# Nanobody replacements against transcription elongation factor GreA

A loop histidine was the most distinctive residue of this site on GreA from Candidatus Jorgensenbacteria, which also included an aspartate-proline-glycine loop and a helix bearing an arginine. All structures and binding effects here were computed, and would take experiments to confirm.

Target sequence: MGAETGQRKISLGDTVKIKFENGEIKSYTVVSSDKTDPGNGFISDMCPIGRAVIGATAGEKKKYTIHGKETGLEIVEIFKK

Starting nanobody: QVQLVESGGGSVQAGGSLRLSCAASGTISKFWGVGWFRQAPGKEREGVAALDWVDGATYYADSVKGRFTVSLDNAKNTVYLQMNSLKPEDTALYYCAAGRGYLEDPLRPSEYSYWGQGTQVTVSA

The two are predicted to dock like this:
């Protein structure tokens, strides 16, 4: 619980709008592993995207590795639970 | 309890096309993704094509890229594998599979928890 009023950090239950390097924009809700529903955008905080966004704020750019390749995302918007 | 049932296999001459179907008995969105695999006699099961719901991408083995297309029909809770320009080397028992968690390598069989019984594809020279 480190979030300040003026700096909202992504935590479990939050929905995040992400822009990928290819320009594609997607929204995910980050949940615990027992509550995932990946086809509807509910992803684990333990998958690469979930790990990358937990604790981050809007406007941050994060790098992560998927399938042996480093790639990036930008956090566009956070919708707090 | 999820069941996966493949259909659409058969015999075809080289250069022909087949479309395989994988019907799921449960809600398909609960999986991280669905993959198609094949096993020829005397060989290990290998990944052919996959859909990953989280990154929204399709994955293909190099040997089928440009010839095979994986797709989803959400309304029918069914994943398809369109196989074009078939070669004798494509002859195999084809399986669909679904993974419950993150798919580190969508074409690796060990990533998948649920498997169908398979449908035979035979391609004649």
């Amino acid at each position: 619980m480190g979030a300040e009023t003026g700096q909202r950090k992504i935590s479990l239950g939050d929905t995040v709008k992400i822009k990928f390097e290819n320009g594609e924009i997607k929204s995910y809700t980050v949940v615990s592993s027992d509550k995932t529903d990946p086809g509807n955008g509910f992803i684990s905080d333990m998958c690469p995207i979930g790990r990358a966004v937990i604790g981050a704020t809007a406007g941050e750019k994060k790098k992560y590795t998927i399938h042996g390749k480093e790639t990036g995302l930008e956090i566009v918007e956070i919708f707090k639970k | 309890q999820v069941q996966l049932v493949e259909s659409g296999g058969g015999s075809v001459q080289a250069g022909g096309s087949l479309r395989l179907s994988c019907a799921a008995s449960g809600t398909i969105s609960k999986f991280w993704g669905v993959g198609w695999f094949r096993q020829a006699p005397g060989k290990e099961r290998e990944g052919v094509a996959a859909l990953d719901w989280v990154d929204g991408a399709t994955y293909y083995a190099d040997s089928v890229k440009g010839r095979f297309t994986v797709s989803l029909d959400n309304a029918k809770n069914t994943v398809y594998l369109q196989m074009n320009s078939l070669k004798p080397e494509d002859t195999a028992l084809y399986y669909c599979a679904a993974g419950r968690g993150y798919l580190e390598d969508p074409l690796r069989p060990s990533e998948y928890s649920y498997w169908g019984q398979g449908t035979q594809v035979t391609v004649s020279a």

Numbering was sequential along each chain, with no antibody scheme applied. The starting nanobody could not be placed confidently on the target.

## W32Y + Y102S

Predicted affinity increased with W32Y + Y102S, and the pair was kept. A defined pose emerged, with CDR1's Y32 resting against target T36, P38 and C47 and hydrogen-bonding to the S44 backbone. In CDR3, S102 also met target C47. Smaller side chains may have let both loops approach, though neither replacement was tested alone.

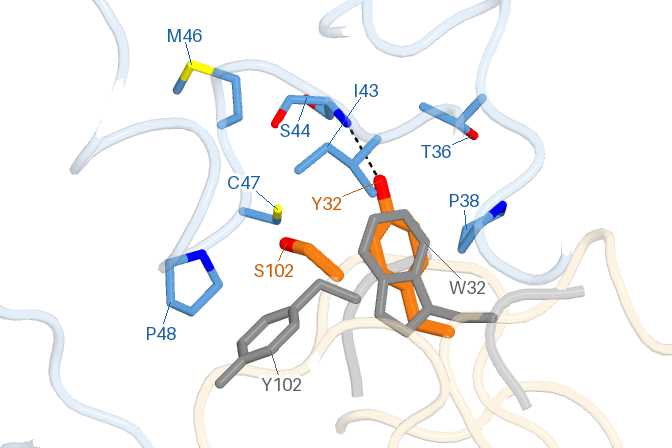
W32Y + Y102S near target T36, P38, S44 and C47, with old side chains gray, new ones orange and target residues blue. Throughout, dashed lines are the polar contacts of just the one model drawn; the discussion ignores those that don't recur across predictions.

## D52E + D105E

D52E + D105E was predicted to impair binding severely. CDR2's D52 had grazed target I66, and CDR3's D105 had hydrogen-bonded to target H67. The variant had no reliable pose despite unchanged charges, suggesting that extra length fitted poorly at one or both positions.

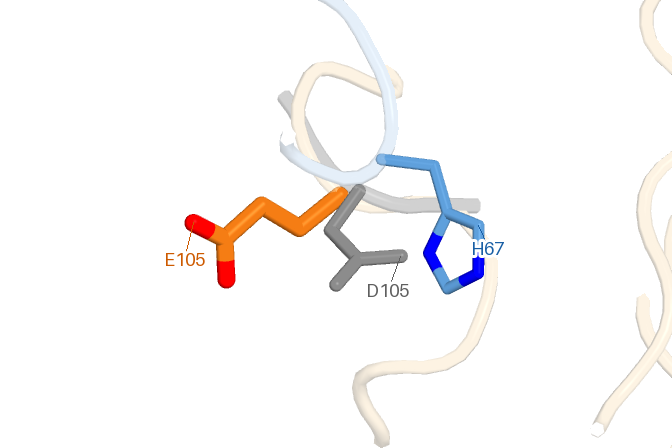
D105E beside target H67, with the variant laid onto the earlier pose.

## Y32F + V54F + Y59K

With Y32F + V54F + Y59K, predicted affinity was much lower. Y32 lost its hydroxyl, while CDR2 gained bulk where V54 had met target Y28, I43 and I49, and lost the Y59 ring from target I66 and H67. No dependable pose remained to separate these effects.

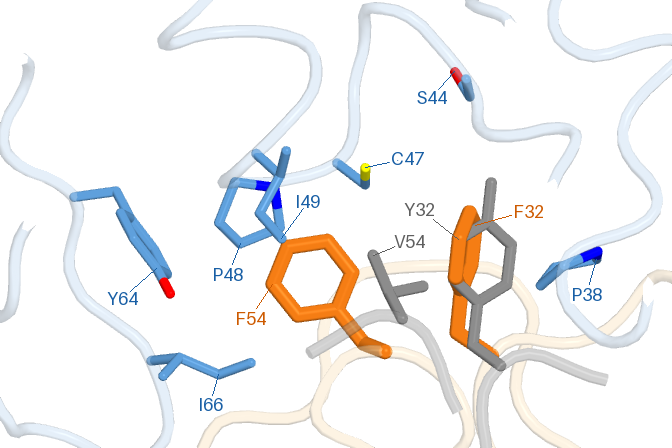
V54F and Y32F near target P38, S44, C47 and I49.

## Y59R + L107F

Y59R + L107F was expected to hurt binding greatly. Binder Y59 and CDR3's L107 had both leaned on target H67. Added charge or bulk may have disturbed that arrangement, but the variant's placement was uncertain.

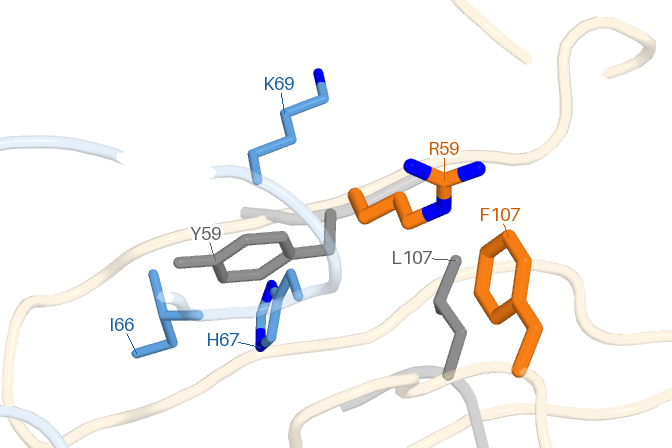
Y59R + L107F near target I66, H67 and K69.

## D52S + W53L

D52S + W53L increased predicted affinity substantially and became the best design so far. In CDR2, S52 made no lasting contact, and L53 only brushed target P38 and G39, where tryptophan had packed. Binder Y32 gained target I43, while binder V54 lost target I49. Trimming CDR2 perhaps eased the fit, but the contacts did not explain so large a gain.

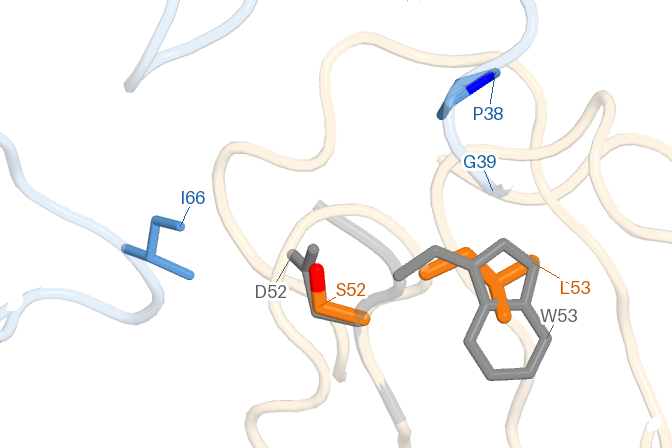
D52S + W53L near target P38, G39 and I66.

## S29E + V54Y + L107I

Predicted affinity decreased with S29E + V54Y + L107I. CDR1's S29 had hydrogen-bonded to target D37, which could repel a glutamate. The nanobody adopted a different pose: E29 met target K69, Y54 lay against target F20, N22 and E24, and I107 had no stable partner.

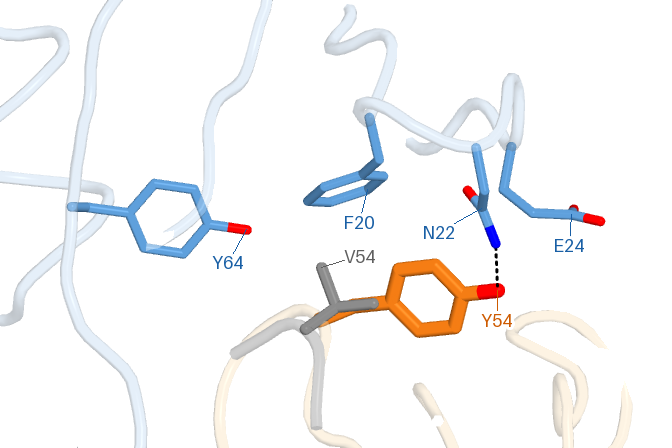
V54Y near target F20, N22, E24 and Y64, with the old binder laid onto the new pose.

## S29R + K30R

S29R + K30R gave far lower predicted affinity. Binder R29 hydrogen-bonded to target G39 and N40 but lacked serine's bond to D37, while binder position 30 stayed in marginal contact. Binder D55 also lost its packing against target F20. The arginine pair may have been too bulky for this target loop.

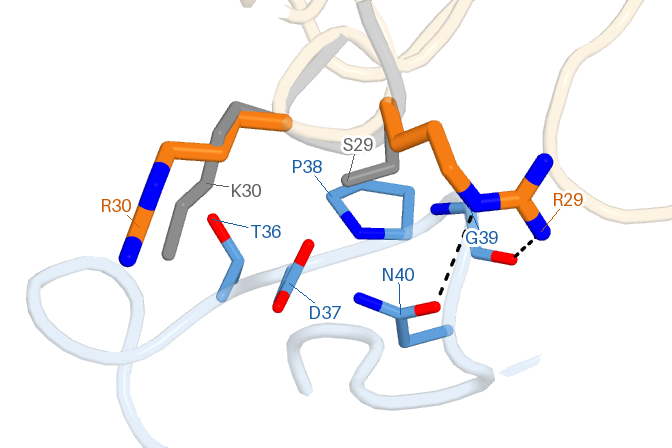
S29R + K30R along target residues T36 to N40.

## G101N + D105N + P106F

The CDR3 variant G101N + D105N + P106F was predicted to improve binding and was carried forward. F106 retained proline's contacts with target I66 and H67 and added a backbone hydrogen bond to H67, plausibly because it has the amide hydrogen that proline lacks. Binder N105 still hydrogen-bonded to that histidine, and N101 made no persistent contact. Binder Y32 and Y59 lost touch with target I43 and I66, respectively. No single replacement could be credited.

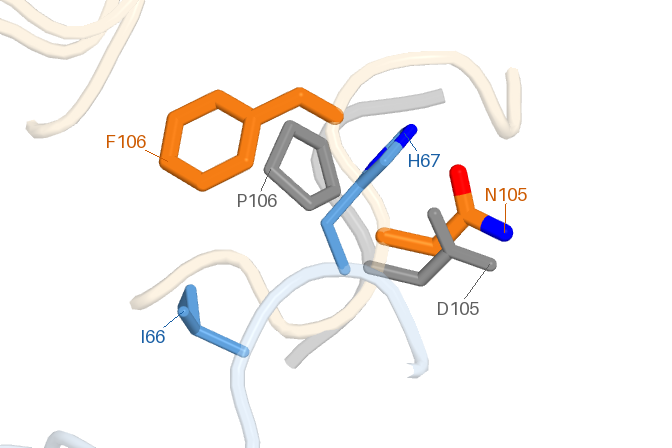
P106F and D105N beside target I66 and H67.

## K30W + F106S

Predicted affinity decreased sharply with K30W + F106S. Binder K30 had rested on target D37, and binder F106 on target I66 and H67. Crowding at the first patch or lost ring packing at the second could explain why no clear pose survived.

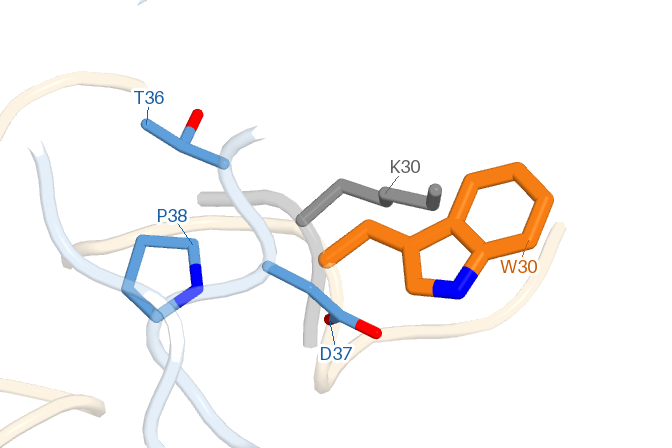
K30W near target T36, D37 and P38, with the variant laid onto the earlier pose.

## S29Q + Y59F

S29Q + Y59F was predicted to impair binding strongly. Q29 kept the backbone bond to target G39 but lost serine's hydrogen bonds to D37 and N40, and binder K30 left target D37. Binder F59 still touched target H67, making position 29 the likelier cause.

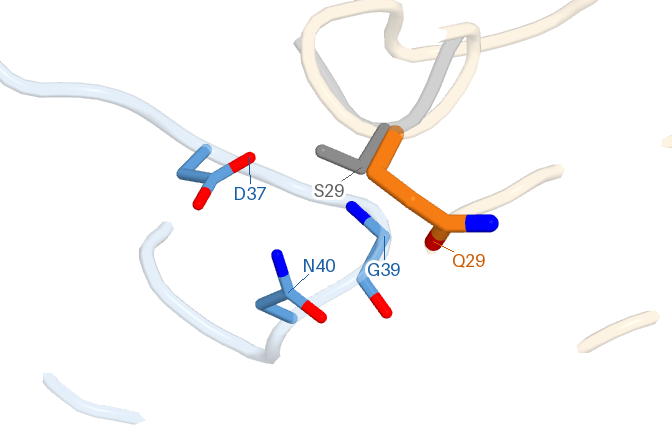
S29Q near target D37, G39 and N40.

## D55Q + S102Y + F106W

For D55Q + S102Y + F106W, predicted affinity was far lower. CDR2's Q55 gained a hydrogen bond to target Y64, Y102 reached target P48, and W106 preserved phenylalanine's contacts. However, binder E104 lost its salt bridge to target R51, and binder N105 its bond to target H67. The larger rings may have displaced CDR3.

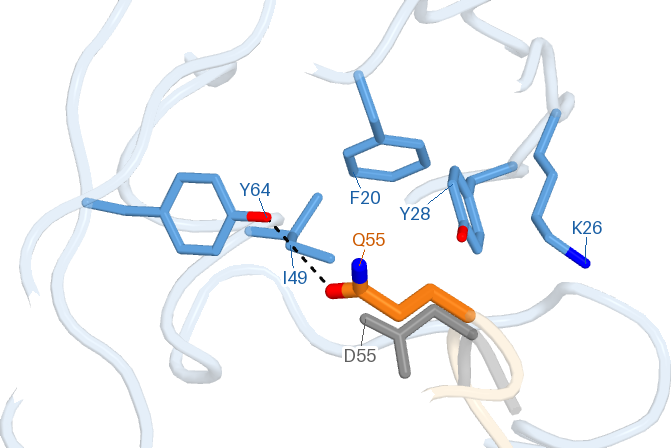
D55Q near target F20, K26, Y28 and Y64.

## L53Y + E104R

L53Y + E104R was expected to hurt binding considerably. Y53, like leucine, only skimmed target P38 and G39. R104 kept the backbone bond to target H67 but put a positive charge beside target R51, probably turning attraction into repulsion.

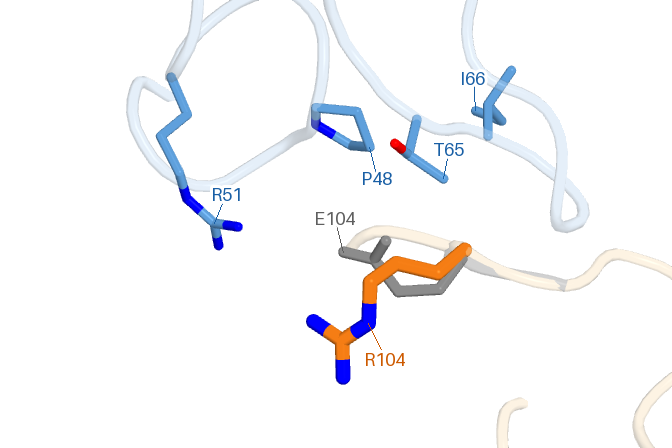
E104R near target P48, R51, T65 and I66.

## Y32H + Y59N

A large decrease in predicted affinity followed Y32H + Y59N. The binder's tyrosines had covered the target patches around P38 and H67. Smaller polar side chains probably offered too little packing surface, and the pose became unresolved.

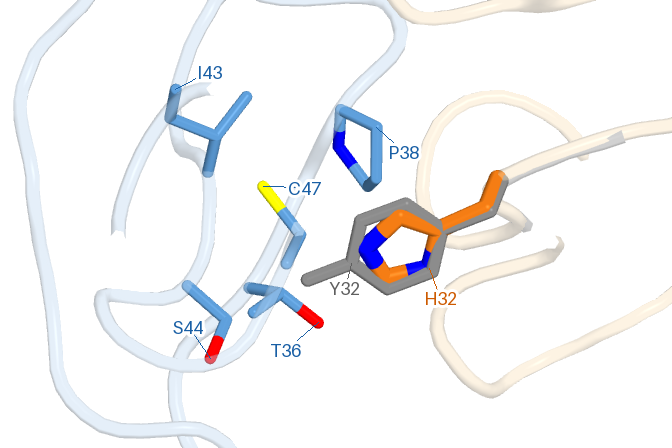
Y32H near target T36, P38, S44 and C47.

## S29R + K30R + F106P

S29R + K30R + F106P left predicted affinity much lower than in the best design so far. R29 again lacked the bond to target D37, and restoring proline removed the backbone bond from position 106 to target H67. New contacts from binder Y59 and E104 to target I66 and P48, respectively, apparently could not compensate.

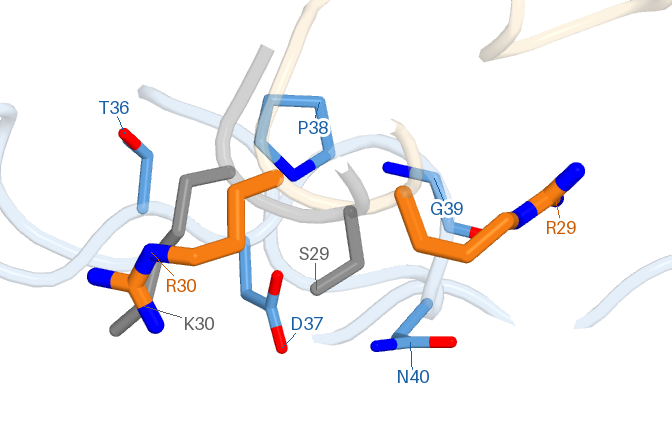
S29R and K30R near target D37, P38, G39 and N40.

## S29M + Y32F

S29M + Y32F was predicted to impair binding markedly. Both CDR1 replacements removed hydroxyls, from residues that had hydrogen-bonded to target D37, N40 and S44. Losing those anchors might explain the absence of a trustworthy pose.

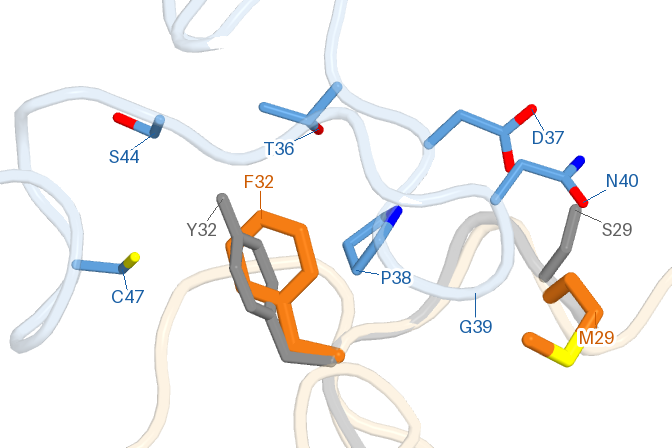
S29M + Y32F near target D37, N40 and S44, with the variant laid onto the earlier pose.

## Y32F + L103I + N105L

Predicted affinity decreased steeply with Y32F + L103I + N105L. Binder L103 had only grazed target P48 and I66, whereas the other replacements removed polar groups from the partners of target S44 and H67. Those losses seemed the likelier cause, though the variant could not be reliably positioned.

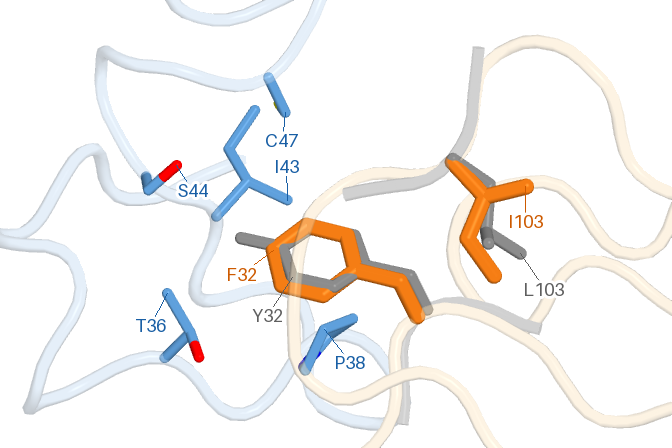
Y32F and L103I near target T36, P38, S44 and C47.

## W32Y + D52S + W53L + G101N + Y102S + D105N + P106F

The overall best design carried these replacements, with a confidently modelled interface and far higher predicted affinity than the start.

Final sequence: QVQLVESGGGSVQAGGSLRLSCAASGTISKFYGVGWFRQAPGKEREGVAALSLVDGATYYADSVKGRFTVSLDNAKNTVYLQMNSLKPEDTALYYCAAGRNSLENFLRPSEYSYWGQGTQVTVSA

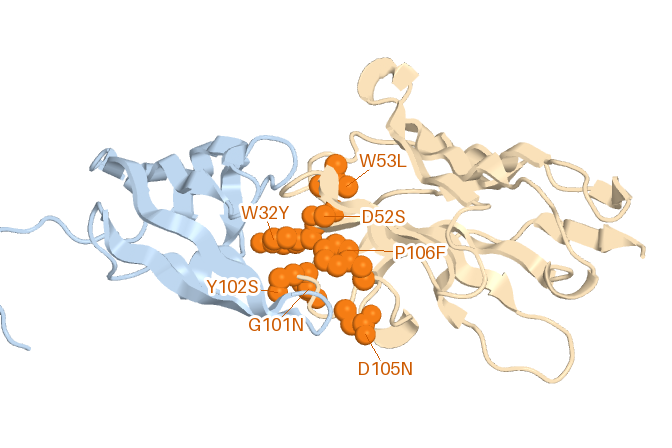
The final complex, with the target pale blue, the binder pale orange and side chains that differ from the start as orange spheres.

In CDR1, the predictions favored a small hydrogen-bonding serine at 29 for target D37 and N40, lysine at 30 beside D37, and tyrosine at 32 to cover target P38 and bond to the S44 backbone. In CDR2, they favored the smaller S52 and L53, valine at 54 against target Y28 and I43, and tyrosine at 59 against target H67.

In CDR3, the preferred pattern was a small residue at 102 against target C47, an acid at 104 for target R51, and polar N105, aromatic F106 and aliphatic L107 around target H67.

The predictions argued against long side chains at binder position 29, losing the tyrosine at 32, reversing the charge at 104, and adding bulk at the expense of polar contacts. Because every variant combined replacements, these preferences for individual positions remained inferences.